# Editing a minibinder against GreB, one side chain at a time

A surface that mixes greasy and charged side chains poses a chemical problem: a binder has to cover the hydrophobic parts without cutting the charges off from water or a partner. The largely helical site considered here, on the bacterial transcription elongation factor GreB, is such a surface.

The target sequence: MSQEAPEPPDDTPEDEEAGEQAPFRRYLTRAGAERMHRELLQLLNEARPKVTAEVSAAAAQGDRSENAEYIYGKKRLREIDRRIRFLSKRLDTATIVTPSEQGDRSKVYFGATVTLEDEGGIRSTYQIVGSDEIDASGGRISVESPMGRALLRKALGDTVEVRRPRGEIELTLVDIRYD

The starting minibinder, 67 residues long: MSPEIRRLVRRIRRAARRIARRFGLKVFAYPYRDPKRGVVVVRIIFYDEETGEVLTLRLDIPTRRGQ

The predicted pose of the binder on its target:
Amino acid sequence: MSQEAPEPPDDTPEDEEAGEQAPFRRYLTRAGAERMHRELLQLLNEARPKVTAEVSAAAAQGDRSENAEYIYGKKRLREIDRRIRFLSKRLDTATIVTPSEQGDRSKVYFGATVTLEDEGGIRSTYQIVGSDEIDASGGRISVESPMGRALLRKALGDTVEVRRPRGEIELTLVDIRYD
Amino acid sequence: MSPEIRRLVRRIRRAARRIARRFGLKVFAYPYRDPKRGVVVVRIIFYDEETGEVLTLRLDIPTRRGQ
């Protein structure tokens, strides 16, 4: 008699690997998912409660100073809530890849860390990650970027061509790691 | 991940959503593999938007021989 009415679950179908060749939109590295998890907790435990308290205090004042702080606080709260929704949905729908489990380490796949060498012998190291976990300064590039796509399925010694504003350069793949 | 573990993860996520709805909470649940420990980890976060309270859970599901 306390039978709860059935509610449609959030049954995002888990690919049983029938569509492993599908777009990489759902992929995250484990490290990326852990960073998103930490950010989500920081938003829930720290940022949102702080801004909520600031909005409440501003509303209680009832003057023009309160209006400016109130308006700013409400905007910040909306931004926080939007970020929470994004992170939670991304984590809930992701296919999380642990790069160290890659079986075929001879080629570049999602999650690989690669080292590329230019014509002058200058080396750069990148990890191929999901679009929502990129970090240009930290060497994480999107699997969906031109460089990321060009690197997929390449092996040591292969070259890739990269288009830059000043022209195209060739890079040689000199290392592949799966950490 | 084995089909059995995929089914268990689905049931855990469904149960978490049912609990959240009963108590008026938001919930997020996601799995990932941890091969060094031989488990699939399911992380679950419940939070109460009105009070700001957050509860986090981590479930470790043993896998078979590096699966």

All the complexes are computed, and effects on binding are inferred from them rather than measured. Each candidate makes one edit to the parent sequence, the best binder so far.

## Arg14Asn

Arg14, in the binder's first helix, forms a salt bridge with GreB's Asp11. What happens with a neutral asparagine there?

Predicted binding is essentially unchanged, and the parent sequence stays. Asn14 finds no lasting partner, which suggests the bridge contributes little.

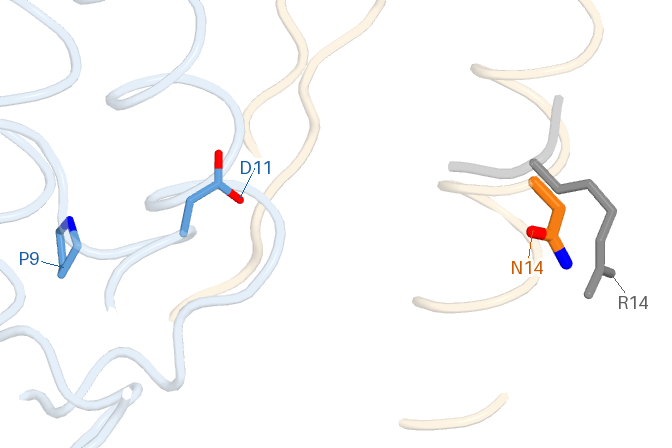
Arg14Asn, with the old side chain in gray, the new one in orange, and GreB's Pro9 and Asp11 in blue. Only one of the repeated predictions is pictured each time, with dashes for its possible hydrogen bonds; the text goes by what most predictions agree on, which may be fewer bonds.

## Tyr47Trp

On the binder's second strand, Tyr47 rests against GreB's Leu44. How does a larger ring fare?

The modelled interface improves greatly, and Trp47 joins the parent sequence. It reaches the target's Arg48 and Ile84 as well as Leu44, while binder Glu49 gains a salt bridge to Arg48. The broader ring probably covers more of this hydrophobic patch.

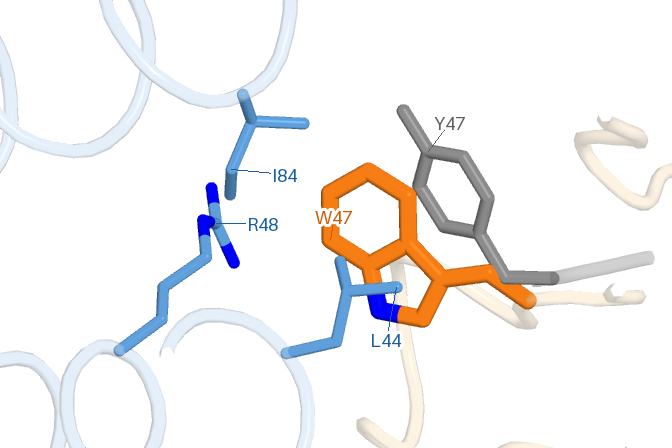
Tyr47Trp beside GreB's Leu44, Arg48 and Ile84.

## Arg33Ala

Arg33, on the binder's first strand, pairs with GreB's Glu101 and makes a backbone hydrogen bond to its Thr98. What does trimming it to alanine do?

This candidate is predicted to bind more tightly and becomes the parent sequence. The backbone bond survives and the salt bridge goes, so the contacts alone do not explain the gain.

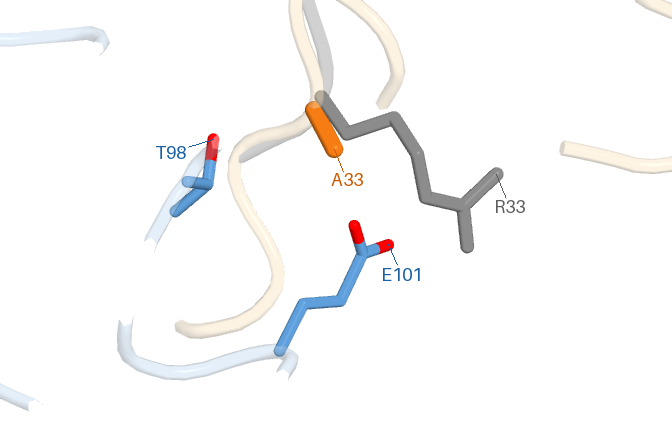
Arg33Ala with GreB's Thr98 and Glu101.

## Tyr32Phe

The binder's neighbouring Tyr32 lies against GreB's Arg30 and Ile96. Does removing its hydroxyl matter?

Predicted binding is sharply reduced, so tyrosine stays. Phe32 leaves Arg30 and sits among the target's Ala33, Glu34, His37, Leu91 and Ile96. Several other contacts disappear, including the backbone bond to GreB's Thr98. The less polar ring may settle in a position that pulls the strand out of place.

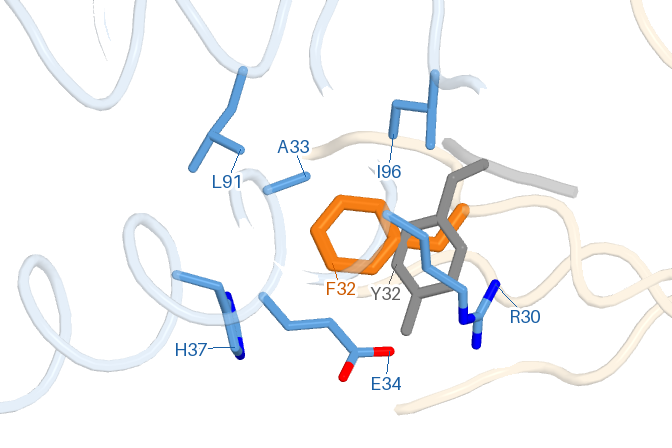
Tyr32Phe among GreB's Arg30, Ala33, Glu34, His37, Leu91 and Ile96.

## Tyr30Leu

Tyr30, also on the binder's first strand, hydrogen-bonds to GreB's His37 and nestles against it, Leu91 and Ile96. Can leucine do the job?

The modelled interface deteriorates badly, and the edit is dropped. No reliable binding arrangement emerges, so the new contacts are unknown. Leucine plausibly lacks both the reach and the polar tip this spot favors.

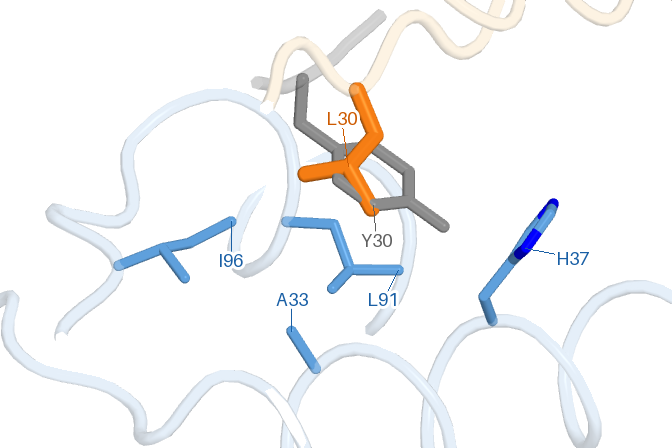
Tyr30Leu with GreB's Ala33, His37, Leu91 and Ile96.

## Arg13Asn

From the binder's helix, Arg13 engages GreB's Asp92 through a salt bridge and a hydrogen bond to its backbone. What follows a switch to asparagine?

The candidate is predicted to bind far more weakly, and Arg13 is retained. The binder can no longer be placed with confidence. A short, neutral amide probably cannot hold both the charge and the backbone of Asp92.

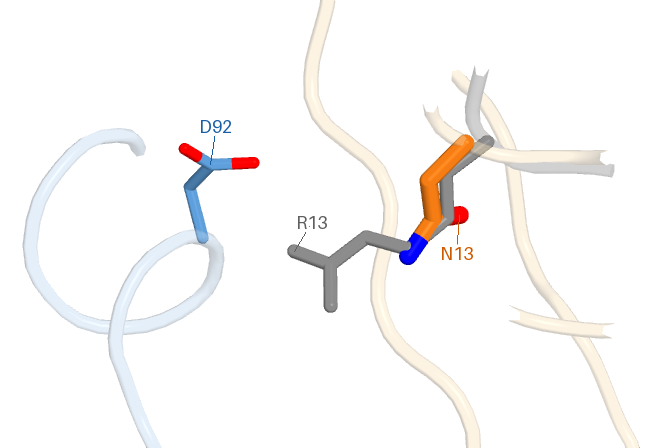
Arg13Asn next to GreB's Asp92.

## Phe28Val

Phe28, on the binder's first strand, touches GreB's Leu40 and Ser88. How does the smaller valine compare?

Predicted binding is improved, and Val28 is carried forward. It contacts the target's Ser88, Leu91 and Asp92. Binder Arg17 regains a bridge to Asp92 seen in the starting design, and binder Arg43 hydrogen-bonds to GreB's His37, although contacts with GreB's Arg48 are lost. Valine suits strands, and its compactness may let the sheet seat more comfortably.

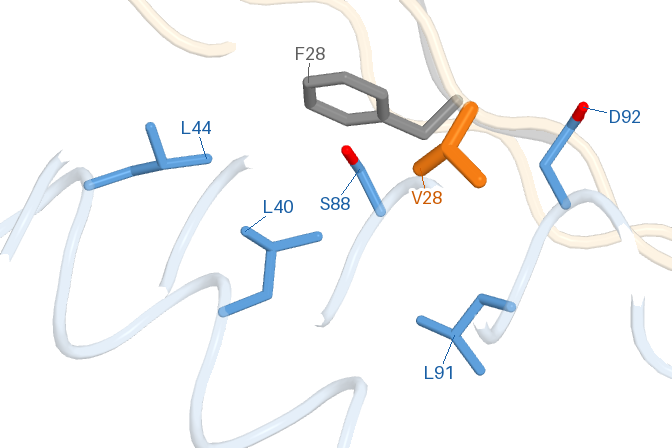
Phe28Val among GreB's Leu40, Leu44, Ser88, Leu91 and Asp92.

## Asp34Pro

At the end of that strand, binder Asp34 forms a salt bridge with GreB's Arg30. What does proline do here?

Predicted binding is reduced, so the parent sequence keeps aspartate. Pro34 only grazes the target's Glu101. Binder Tyr32 picks up a hydrogen bond to Arg30, but contacts with GreB's Thr98 vanish. Both the missing charge and the constrained backbone could be responsible.

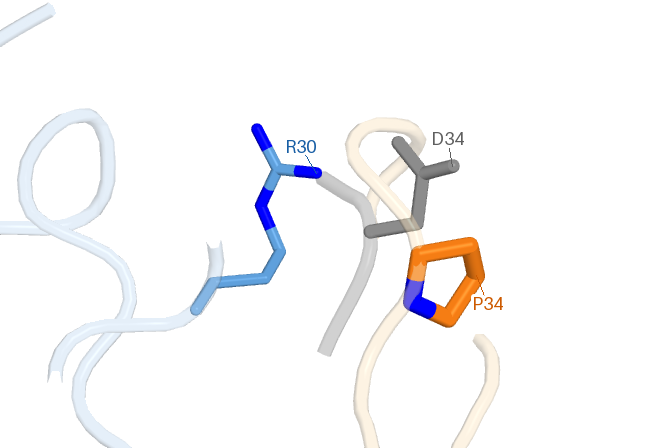
Asp34Pro beside GreB's Arg30.

## Gly52Gln

Gly52, on the binder's third strand, hardly reaches GreB's Leu44. Does giving it a side chain make a difference?

The modelled interface is about as good as before, and glycine stays. Gln52 hydrogen-bonds to the target's Arg48 and Thr52 and touches its Pro49. These bonds may simply replace ones made with water.

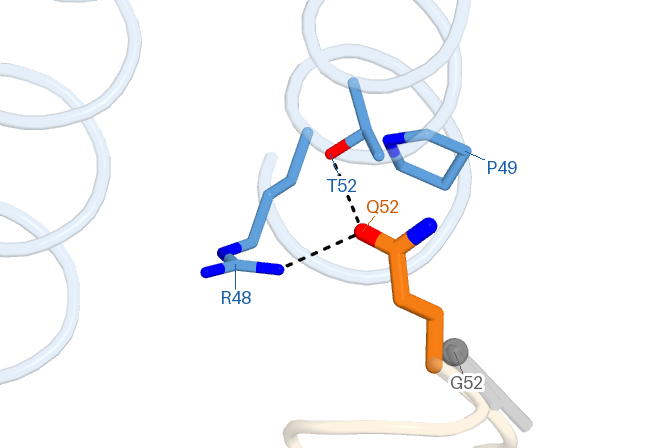
Gly52Gln with GreB's Arg48, Pro49 and Thr52.

## Arg17Lys

Arg17, in the binder's helix, pairs with GreB's Asp92. Is lysine equivalent?

Predicted binding holds about level, and the edit is not adopted. Lys17 makes the same salt bridge, so either positive side chain seems to serve.

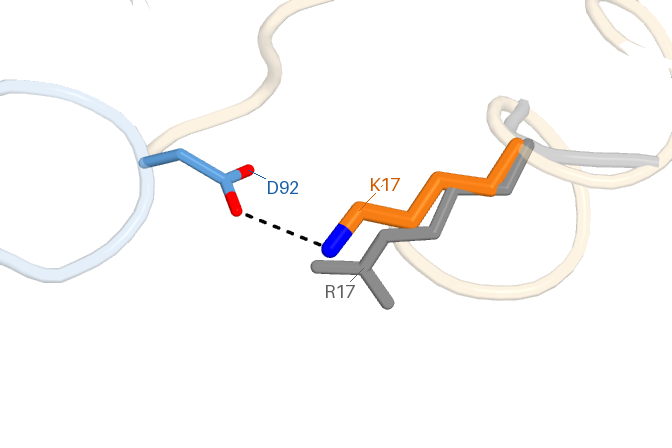
Arg17Lys next to GreB's Asp92.

## Ala29Ser

Ala29, on the binder's first strand, just brushes GreB's Asp92. What if it becomes a polar serine?

There is no appreciable change in predicted binding, and the parent sequence stands. Ser29 makes a backbone hydrogen bond to Asp92 while binder Arg17 loses its bridge there, possibly an even trade.

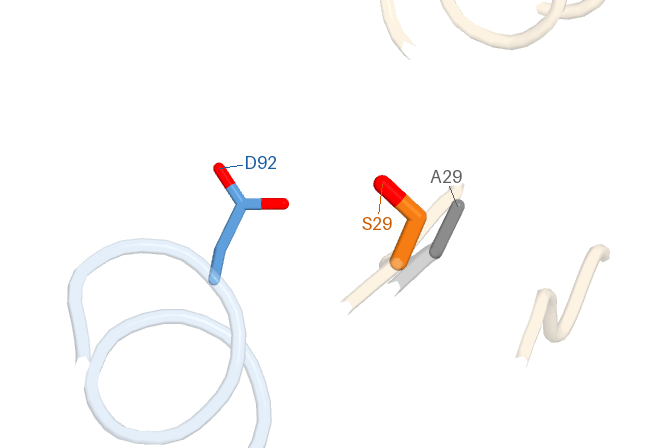
Ala29Ser near GreB's Asp92.

## Tyr30Met

Binder Tyr30 still contacts GreB's His37, Leu91 and Ile96. Can a long, flexible methionine stand in?

Predicted binding falls steeply, and tyrosine remains. Met30 touches the target's Ala33, His37 and Leu91 but misses Ile96, and His37 loses its hydrogen bonds from both this position and binder Arg43. Together with the leucine result, this suggests that hydrophobicity alone is insufficient here.

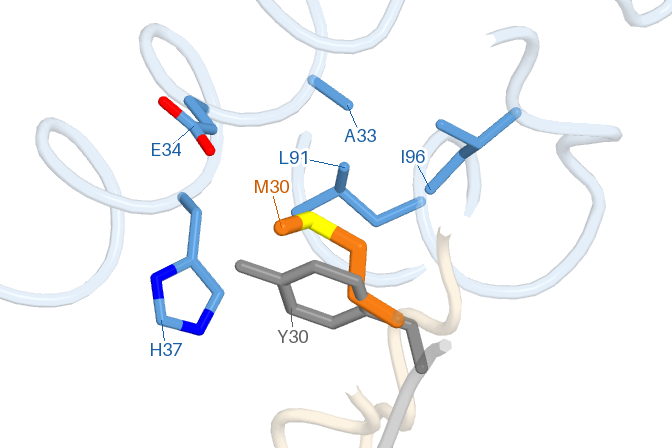
Tyr30Met among GreB's Ala33, Glu34, His37, Leu91 and Ile96.

## Ala29Leu

With binder Ala29 only skimming GreB's Asp92, what does a bulkier leucine bring?

Predicted binding is much the same, so alanine stays. Like serine, Leu29 bonds to Asp92 through its backbone, which suggests the side chain matters little.

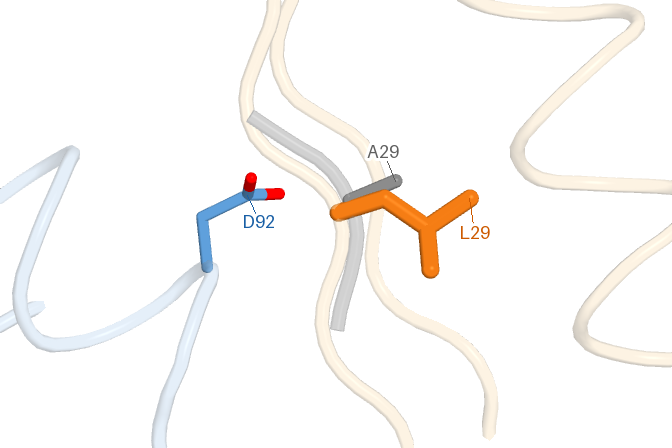
Ala29Leu near GreB's Asp92.

## Ala33Arg

Binder Ala33 holds GreB's Thr98 by a backbone hydrogen bond. What happens when arginine returns?

The candidate is predicted to bind about as tightly as the parent sequence, which keeps Ala33. The salt bridge to the target's Glu101 reappears without evident benefit. Alanine's earlier advantage, seen before Val28 was present, may depend on context; neither comparison favors arginine.

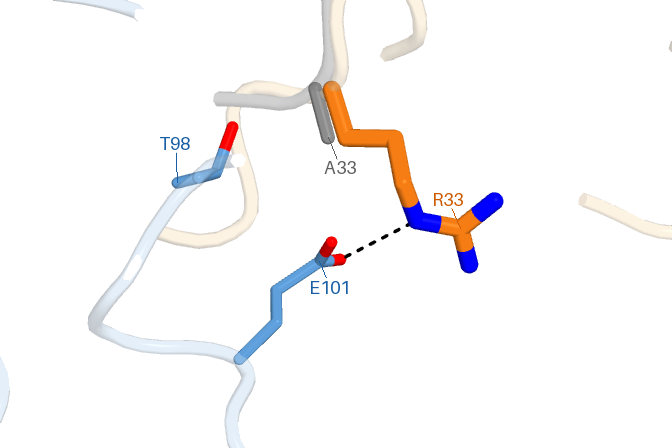
Ala33Arg with GreB's Thr98 and Glu101.

## Ile45Tyr

Ile45, on the binder's second strand, sits against GreB's His37, Leu40 and Leu41. How does an aromatic ring fare here?

The modelled interface deteriorates markedly, and isoleucine is kept. Tyr45 hydrogen-bonds to His37 but gives up Leu41. Binder Thr56 also loses Leu41, and binder Tyr30 no longer packs against His37. The ring probably crowds a snug patch.

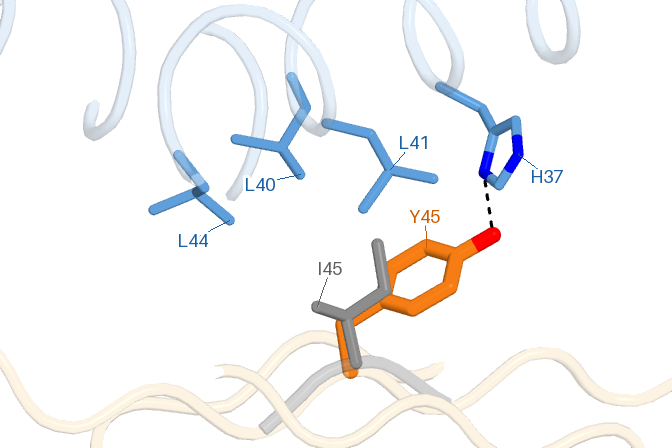
Ile45Tyr beside GreB's His37, Leu40, Leu41 and Leu44.

## Arg43Pro

On the same strand, binder Arg43 leans on GreB's His37 and hydrogen-bonds to it. What is the effect of proline?

Predicted binding is effectively unchanged, and the parent sequence is retained. Pro43 scarcely meets His37, so the arginine's bond appears dispensable. Proline often disrupts strands, and the contacts do not reveal why it is tolerated.

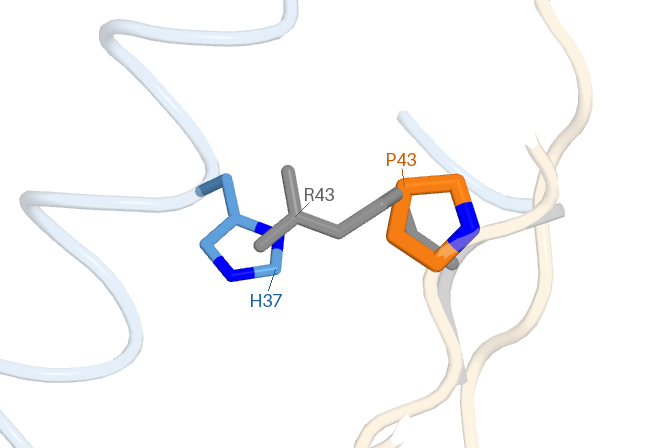
Arg43Pro next to GreB's His37.

## Tyr47Trp + Arg33Ala + Phe28Val

The best design of the series combines these edits. Its interface is modelled with confidence, and it is predicted to bind far more tightly than the starting design.

Its sequence: MSPEIRRLVRRIRRAARRIARRFGLKVVAYPYADPKRGVVVVRIIFWDEETGEVLTLRLDIPTRRGQ

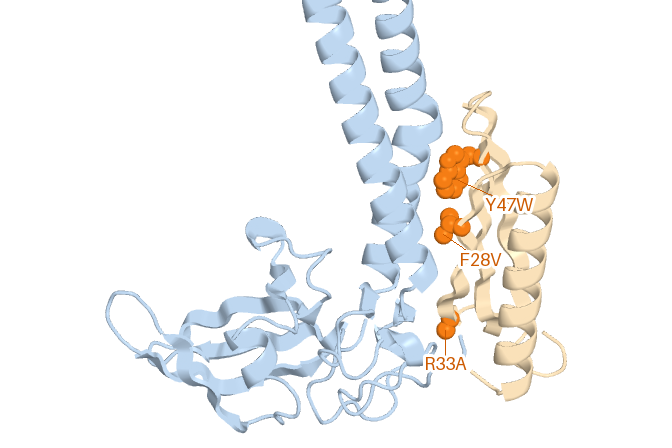
The final complex, with GreB in pale blue, the binder in pale orange, and the side chains from Tyr47Trp + Arg33Ala + Phe28Val as orange spheres.

## What GreB wants from a binder

The predictions favor a sheet whose side chains match GreB's hydrophobic surface in size: a broad tryptophan at binder position 47, a branched isoleucine at 45 and a compact valine at 28. They also favor tyrosines at 30 and 32, where the target's His37 and Arg30 border that surface.

The binder charges that appear to count are Arg13, facing GreB's Asp92, and probably Asp34, facing its Arg30. Binder position 17 accepts arginine or lysine, and alanine suffices at 33, where the backbone makes the contact. Positions 14, 29, 43 and 52 tolerate the edits tried, so an extra polar contact is no guarantee of tighter predicted binding.

The models argue against replacing either tyrosine with a purely hydrophobic residue, putting a short neutral side chain at 13, placing a bulky ring at 45, or introducing proline at 34.